# Designing a minibinder against adenosylcobinamide kinase

Target, adenosylcobinamide kinase: MSKTILITGGAASGKSRWAVSYFAACDYVLYLRTSDAVDADTMHRIEYGNKQNYVEWDIKTNVTSAPASYFTDHKFVIFDSLAAYTSNTIKEMCPDASAMTDELKKEIEKKIIGDVTEMYDTIMVKDGSMIIITLETGFSVTPADPAQAAFREILGAVNQRIANMSNEVYLSASGIQFNIK

Starting binder: STDELVEEIEDAVEELQAQRPAILTLFGNSDELRNGFKKPLNEAIEQLEEAKDEGSEKAQEVIDMVEELIAQI

Co-folded model of the target and the binder:
Amino acid sequence: MSKTILITGGAASGKSRWAVSYFAACDYVLYLRTSDAVDADTMHRIEYGNKQNYVEWDIKTNVTSAPASYFTDHKFVIFDSLAAYTSNTIKEMCPDASAMTDELKKEIEKKIIGDVTEMYDTIMVKDGSMIIITLETGFSVTPADPAQAAFREILGAVNQRIANMSNEVYLSASGIQFNIK
Amino acid sequence: STDELVEEIEDAVEELQAQRPAILTLFGNSDELRNGFKKPLNEAIEQLEEAKDEGSEKAQEVIDMVEELIAQI
Repeated sequence: MSKTILITGGAASGKSRWAVSYFAACDYVLYLRTSDAVDADTMHRIEYGNKQNYVEWDIKTNVTSAPASYFTDHKFVIFDSLAAYTSNTIKEMCPDASAMTDELKKEIEKKIIGDVTEMYDTIMVKDGSMIIITLETGFSVTPADPAQAAFREILGAVNQRIANMSNEVYLSASGIQFNIK
Repeated sequence: STDELVEEIEDAVEELQAQRPAILTLFGNSDELRNGFKKPLNEAIEQLEEAKDEGSEKAQEVIDMVEELIAQI
């Protein structure tokens, strides 16, 4: 039975560690990193777990567009992270932060949600499971530059929509994962 | 240990309280997410009550914190 999972929470709250541990015994997990490189701690956890469990994961980095196109015969996928994917999508669609409009924010949101929908549809057809890792940017809003404000608004809307689309939702706080859906 | 459990819950609840506006935004109008969030918090209260029965001096303070968080969502 396929399972779509969203884990969210603050920075350094344990989200990547939880996701890696979730599939630790699974072979040929597709780990999609939406930035240039996997951070050293996460890469170490993957490499250590792969050796201990006699598995080999498929690690792709710099996944900034068309993420469903990376799926081949994988039944298990980690998408790390929706936050970086959103940041990259904003940079692509609105490189000048001062040109951001409410209409463009909605277009960016629609694009990201569409990409996630395609990933979820693909994994469901394969009767597989996937975890999307995202960030809650919080309320630590001081009047920030317009780029940070747009990022938080767009990511918040995307997170809300993806949480509603997901079978399970976890909220990570200080290393504890709360299953909220 | 009992004291370590209570402290871990306290740390998590403090972070959740600090992030409450973002959490409420995540829930939006979803009663499912809102009610689903209360479930693990009530479970944490049960663990804290057990810690209190085992002699934890801090457990009641953390229970009050969790109940305040529940009331605000």

All structures and binding outcomes here are computed, not measured.

## The contact face of helix 1

What does p.Ala18Tyr/p.Leu26Asp do to the starting binder?

Prediction: It becomes a far poorer predicted binder, so the starting design remains the parent, the sequence each step builds on. In the parent, binder Ala18 rests on target Phe139 and binder Leu26 on target Asn159. The variant cannot be placed reliably. Crowding at 18 or burial of a charge at 26 could be responsible.

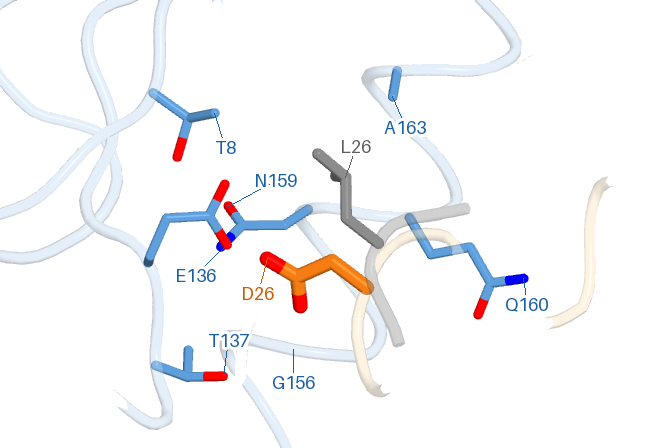
Binder p.Leu26Asp near target Asn159, Gln160 and Ala163, with the old side chain gray, the new one orange and target residues blue. Throughout, dashed lines are the polar contacts of just the one model drawn; some don't hold up in repeat predictions, and the text doesn't count them.

How does p.Ala22Tyr/p.Leu26His fare?

Prediction: This too is a much poorer predicted binder. Binder Ala22 only grazes target Glu136 and Gly138, while binder Leu26 meets target Asn159. The rings may not fit these spaces, but there is no dependable model of the complex to show it.

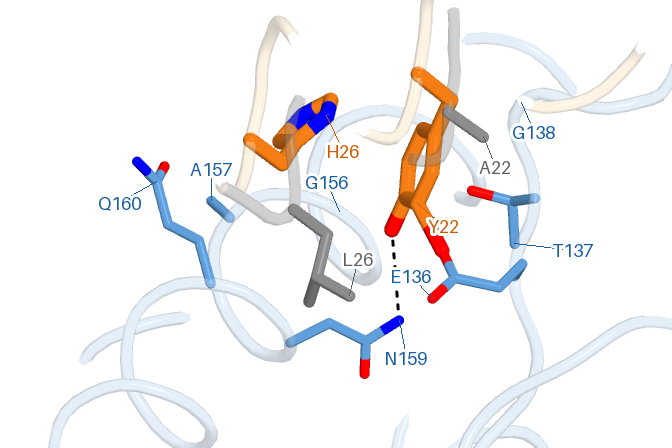
Binder p.Ala22Tyr/p.Leu26His with target Glu136, Gly138 and Asn159.

What follows from p.Leu16Met/p.Gln19Val?

Prediction: A far poorer predicted binder results. Binder Leu16 nestles against target Leu171, Ala173 and Phe178, and binder Gln19 skims target Gly9, Gly10, Glu136 and Phe139. The variant's placement is uncertain. Flexible methionine may fit the hydrophobic patch less well, or β-branched valine may unsettle the helix.

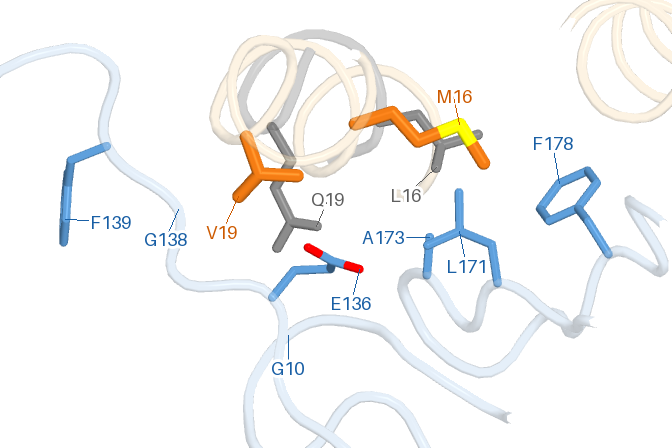
Binder p.Leu16Met/p.Gln19Val with target Glu136, Leu171 and Phe178.

What about p.Glu15Ile/p.Leu26Ala?

Prediction: The pair gives a much poorer predicted binder, with no trustworthy bound arrangement. Binder Glu15 lies against target Ala173 and hydrogen-bonds to target Ser174, including its backbone. An isoleucine side chain cannot make those bonds, and alanine at 26 has less reach toward target Asn159. Either loss could matter.

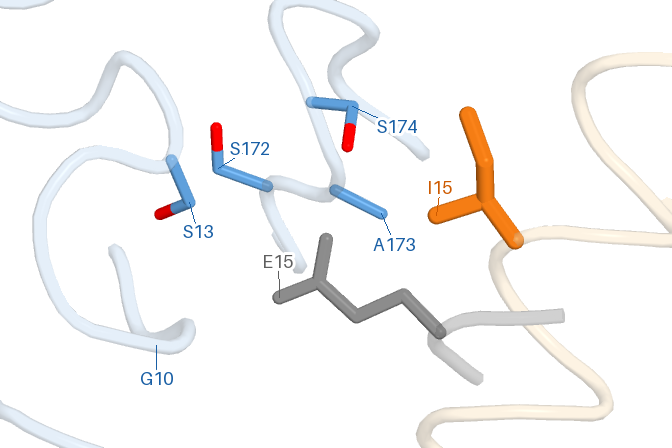
Binder p.Glu15Ile beside target Ala173 and Ser174.

What does p.Ala12Asn do alone?

Prediction: It yields a far poorer predicted binder, leaving the parent unchanged. Binder Ala12 tucks against target Ala173, Ile176 and Phe178. The variant has no reliable placement, but a larger, polar amide probably suits this close, nonpolar site badly.

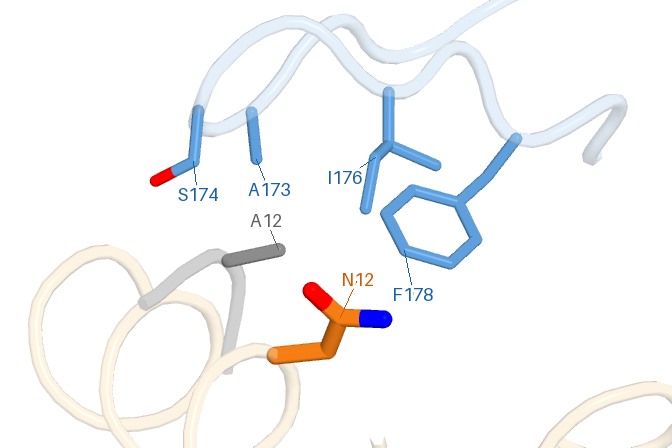
Binder p.Ala12Asn facing target Ala173, Ile176 and Phe178.

## Around target Ile176 and the Glu136 loop

How does p.Glu8Gln/p.Lys39Arg compare?

Prediction: It is a better predicted binder and becomes the parent. In helix 1, binder Gln8 settles against target Ile176, which glutamate only brushes. In helix 2, binder Arg39 hydrogen-bonds to the backbone of target Asn179, whereas lysine has no lasting contact. Removing a charge and adding arginine's far-reaching donor group are both plausible benefits, and this step cannot separate them.

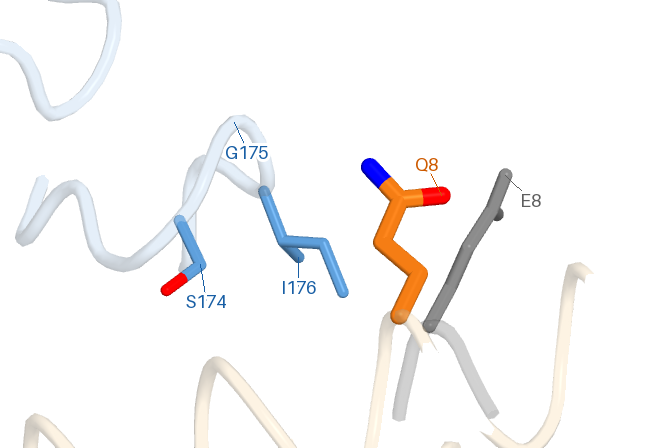
Binder p.Glu8Gln near target Ser174, Gly175 and Ile176.

What happens with p.Gln8Glu/p.Arg20Lys?

Prediction: The variant is a poorer predicted binder and is dropped. With glutamate restored, binder position 8 loses most of its contact with target Ile176. Neither residue at binder position 20 engages the target steadily, so position 8 is the likelier cause, though an indirect effect from 20 remains possible.

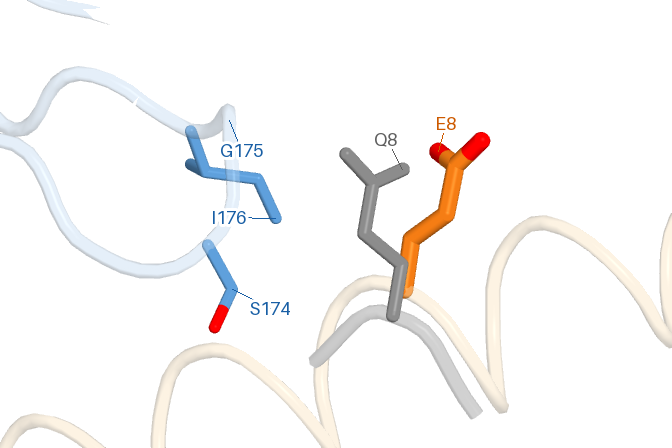
Binder p.Gln8Glu beside target Ile176.

Where does p.Gln19Met/p.Ser56Asn lead?

Prediction: It leads to a better predicted binder, and both substitutions carry forward. Binder Gln19 lightly touches target Gly9, Gly10 and Glu136, whereas Met19 packs against target Gly9, Glu136 and Phe139. A pliable nonpolar chain may fill this space better than an amide. Binder position 56 lies in a loop without steady target contact before or after, making Met19 the likelier, though unproven, contributor.

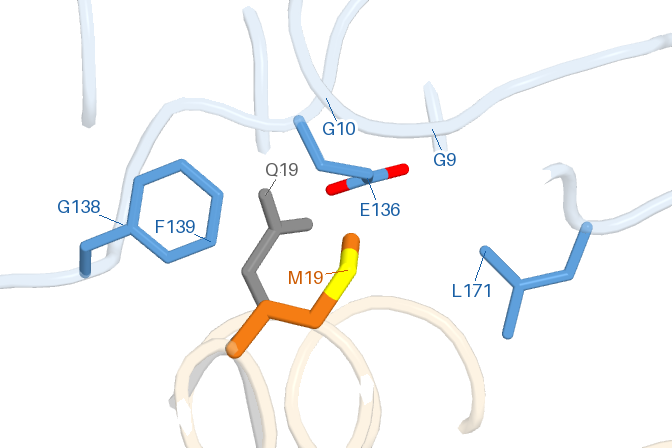
Binder p.Gln19Met among target Gly9, Glu136 and Phe139.

What is the effect of p.Gln8Lys?

Prediction: Predicted binding is about the same, and the parent keeps Gln8. Binder Lys8 hardly reaches target Ile176, so that packing appears dispensable. Since glutamine and lysine both serve, avoiding a negative charge here may matter more.

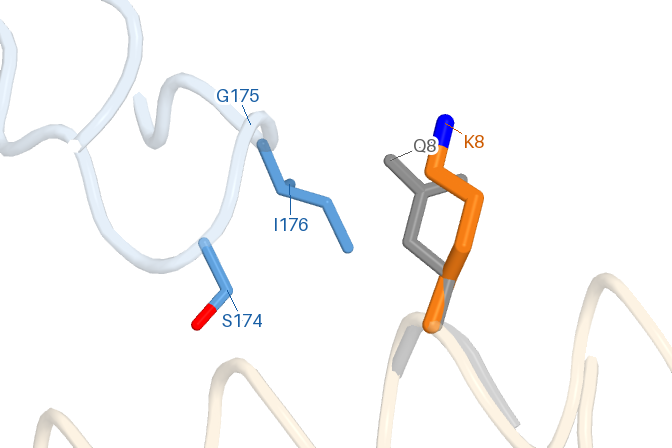
Binder p.Gln8Lys near target Ser174 and Ile176.

How does the design respond to p.Glu15Trp/p.Ala22Gln?

Prediction: It is a comparable predicted binder, and the parent stays. Binder Trp15 gives up glutamate's hydrogen bonds to target Ser174 but spreads over target Gly9, Gly10, Leu171 and Ala173. Binder Ala22 sits on target Gly138 in this parent, while Gln22 merely grazes target Glu136, Thr137, Phe139 and Arg152.

Elsewhere, binder Gln8 gains a hydrogen bond to the backbone of target Ser174 as binder Asp11 loses its bond to that serine. Binder Ala12 leaves target Ile176, and binder Met19 trades target Gly9 for Gly138. The gains and losses may cancel.

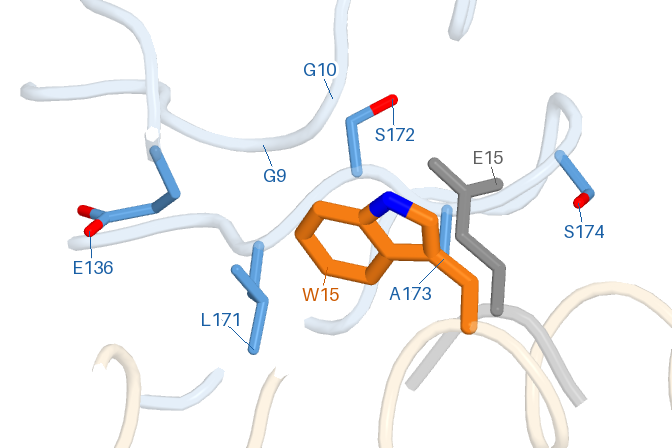
Binder p.Glu15Trp with target Gly9, Gly10, Leu171 and Ser174.

What comes of p.Ala12Asn/p.Met19Asn?

Prediction: This is a far poorer predicted binder, with no credible bound model. Polar amides replace binder Ala12, which meets target Ala173, Ile176 and Phe178, and binder Met19, which meets target Gly9, Glu136 and Phe139. Asn12 is damaging alone, so this step says little about Asn19.

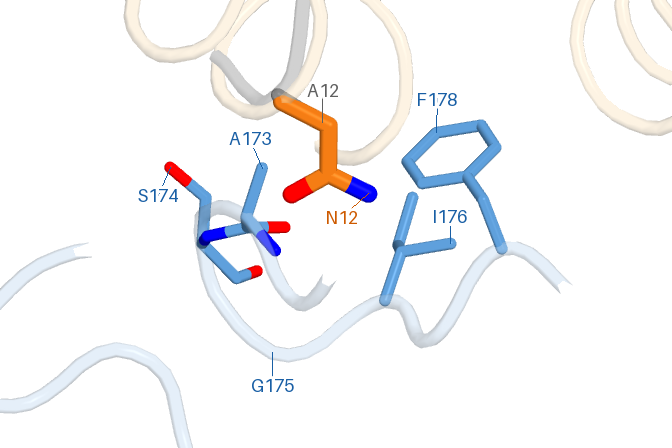
Binder p.Ala12Asn, laid onto the earlier design's pose, near target Ala173, Ile176 and Phe178.

And p.Gln8Tyr/p.Met19Tyr?

Prediction: The result is a much poorer predicted binder, and it is set aside. Binder Tyr8 keeps the contact with target Ile176. Binder Tyr19 still meets target Glu136 but exchanges target Gly9 and Phe139 for Gly10, Thr137 and Gly138, while binder Ala12 loses target Ala173. The rigid rings may nudge helix 1 out of its seat, though neither is tested alone.

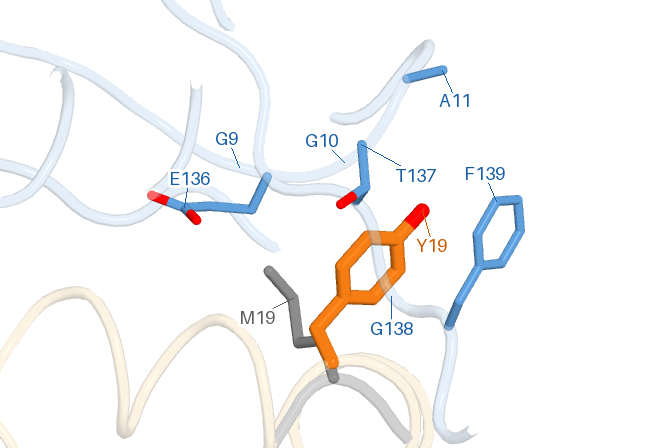
Binder p.Met19Tyr against target Gly10, Glu136, Thr137 and Gly138.

## Both helices along the target's C-terminal region

What does p.Pro40Gln bring?

Prediction: It makes a better predicted binder, which becomes the parent. In helix 2, binder Pro40 rests on target Phe178. Gln40 keeps that contact, adds packing against target Asn179 and hydrogen-bonds to its backbone. Binder Gln8 also gains a bond to the backbone of target Ser174. An amide is a natural partner for exposed strand backbone, and removing proline may steady the helix as well.

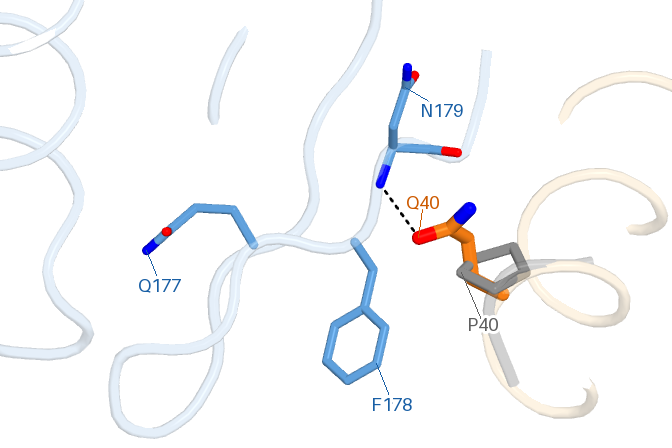
Binder p.Pro40Gln alongside target Gln177, Phe178 and Asn179.

How does p.Ala12Glu/p.Thr25His turn out?

Prediction: It is a far poorer predicted binder than the parent. Binder Ala12 contacts target Ala173 and Phe178, whereas Glu12 contacts target Ile176 and Phe178. Binder His25 retains threonine's backbone hydrogen bond to target Gln160 and adds contact with target Gly156, and binder Leu26 gains target Ala163. The cost of a carboxylate in the nonpolar site at 12 probably outweighs these additions, although His25 may share the blame.

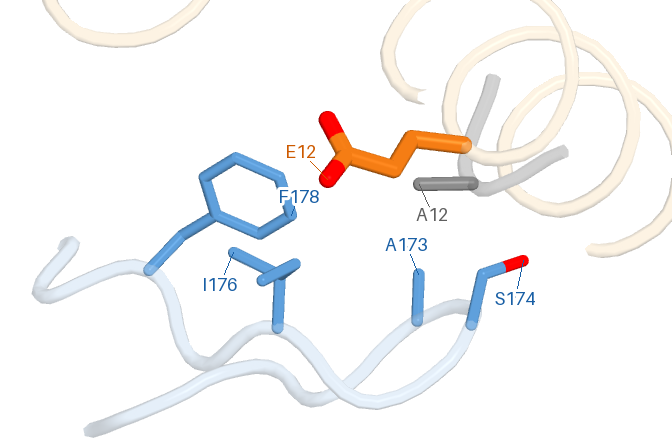
Binder p.Ala12Glu facing target Ala173, Ile176 and Phe178.

What results from p.Ala12Lys/p.Leu26Ser?

Prediction: The variant is a much poorer predicted binder and cannot be positioned with confidence. Lysine brings length and charge where binder Ala12 fits against target Ala173 and Phe178. Serine removes most of the surface that binder Leu26 offers target Asn159. Either change could undermine the packing of helix 1.

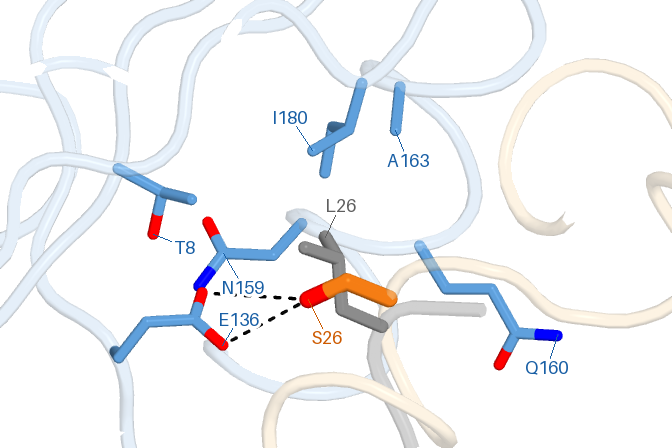
Binder p.Leu26Ser near target Asn159, Gln160 and Ala163.

What does p.Leu33Glu change?

Prediction: It gives a poorer predicted binder and is not kept. Binder Leu33, in helix 2, lies against target Val169, Ile180 and Lys181. Glu33 keeps the last two but loses the valine and forms no salt bridge with the lysine. Binder Phe37 gains contact with target Phe178, apparently too little to offset a charge on this largely hydrophobic surface.

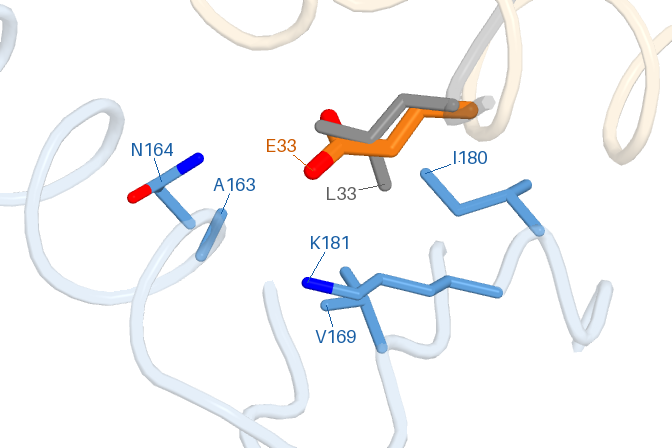
Binder p.Leu33Glu with target Val169, Ile180 and Lys181.

How does p.Leu33Tyr do at the same site?

Prediction: It is also a poorer predicted binder, so leucine stays. Binder Tyr33 retains leucine's partners, reaches target Ala163, and hydrogen-bonds to the backbones of target Ala163 and Asn164 and to the Asn164 side chain. Binder Phe37 again gains target Phe178. These richer contacts do not explain the decline.

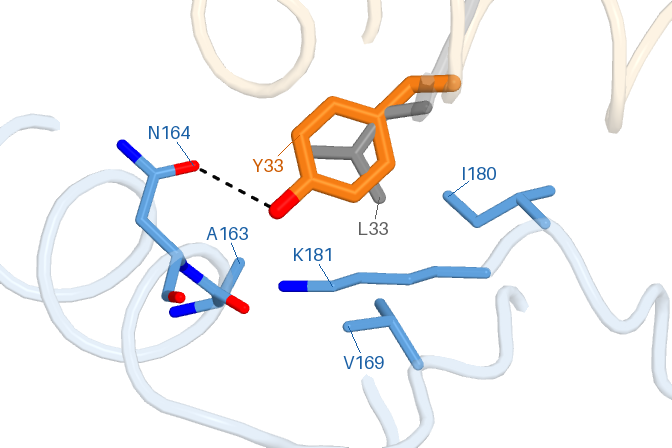
Binder p.Leu33Tyr with target Ala163, Asn164 and Val169.

Back on helix 1, what does p.Ala18Leu do?

Prediction: Predicted binding is essentially unchanged, and the parent stands. In this parent, binder Ala18 only skims target Gly138, and Leu18 does likewise. The extra hydrophobic bulk seems to find nothing to grip.

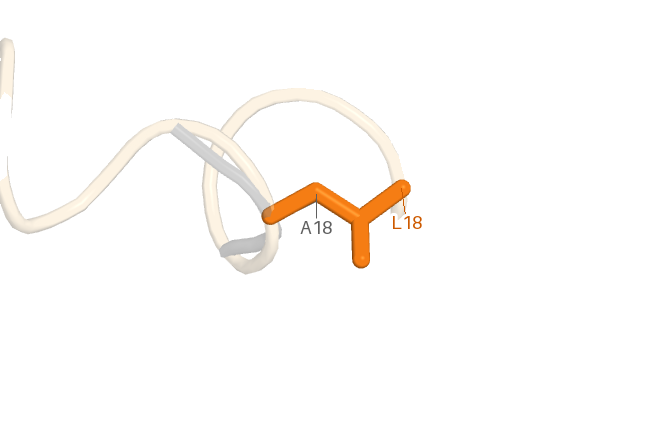
Binder p.Ala18Leu, with no target residue close enough to be drawn.

## The whole interface

The best design carries p.Glu8Gln/p.Gln19Met/p.Lys39Arg/p.Pro40Gln/p.Ser56Asn. It is a far better predicted binder than the start, and its interface is modelled with confidence.

Its sequence: STDELVEQIEDAVEELQAMRPAILTLFGNSDELRNGFKRQLNEAIEQLEEAKDEGNEKAQEVIDMVEELIAQI

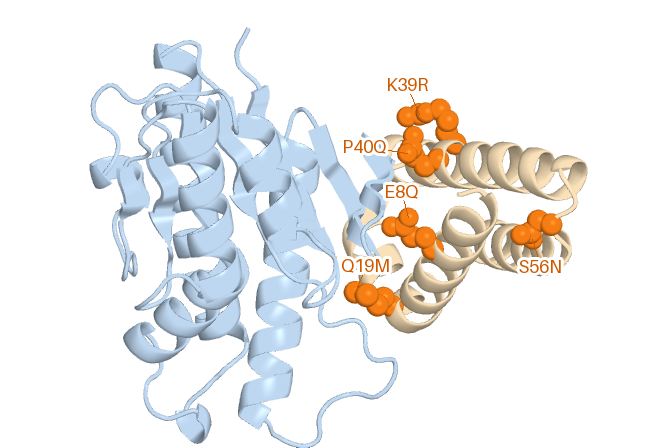
The final complex, with the target pale blue, the binder pale orange and side chains that differ from the start as orange spheres.

What does this target want from a binder?

The predictions favor nonpolar side chains over the target's strand residues Val169, Leu171, Ala173, Phe178 and Ile180. Binder Ala12, Leu16, Ile23, Leu33 and Phe37 supply them, flanked by binder Met19 on the target's Glu136 loop and binder Leu26 on target Asn159. Single substitutions support alanine at 12 and leucine at 33. The evidence at 16, 19 and 26 comes only from pairs, and 23 and 37 are untested.

Around this core, the predictions favor hydrogen-bonding partners. Binder Gln8, Glu15 and the backbone of Asp11 engage target Ser174, the backbone of binder Thr25 meets target Gln160, and binder Gln40 bonds to the backbone of target Asn179. The earlier bond from binder Arg39 is absent from the final interface. There is some latitude, since lysine at 8, leucine at 18, and tryptophan at 15 paired with glutamine at 22 leave predicted binding about level.

The predictions argue against larger polar or charged residues at binder position 12, glutamate or tyrosine at 33, and proline rather than glutamine at 40. More tentatively, they disfavor glutamate at 8 and replacing Leu26. They appear to reward a side chain whose size and polarity match its site more than one that simply adds contacts.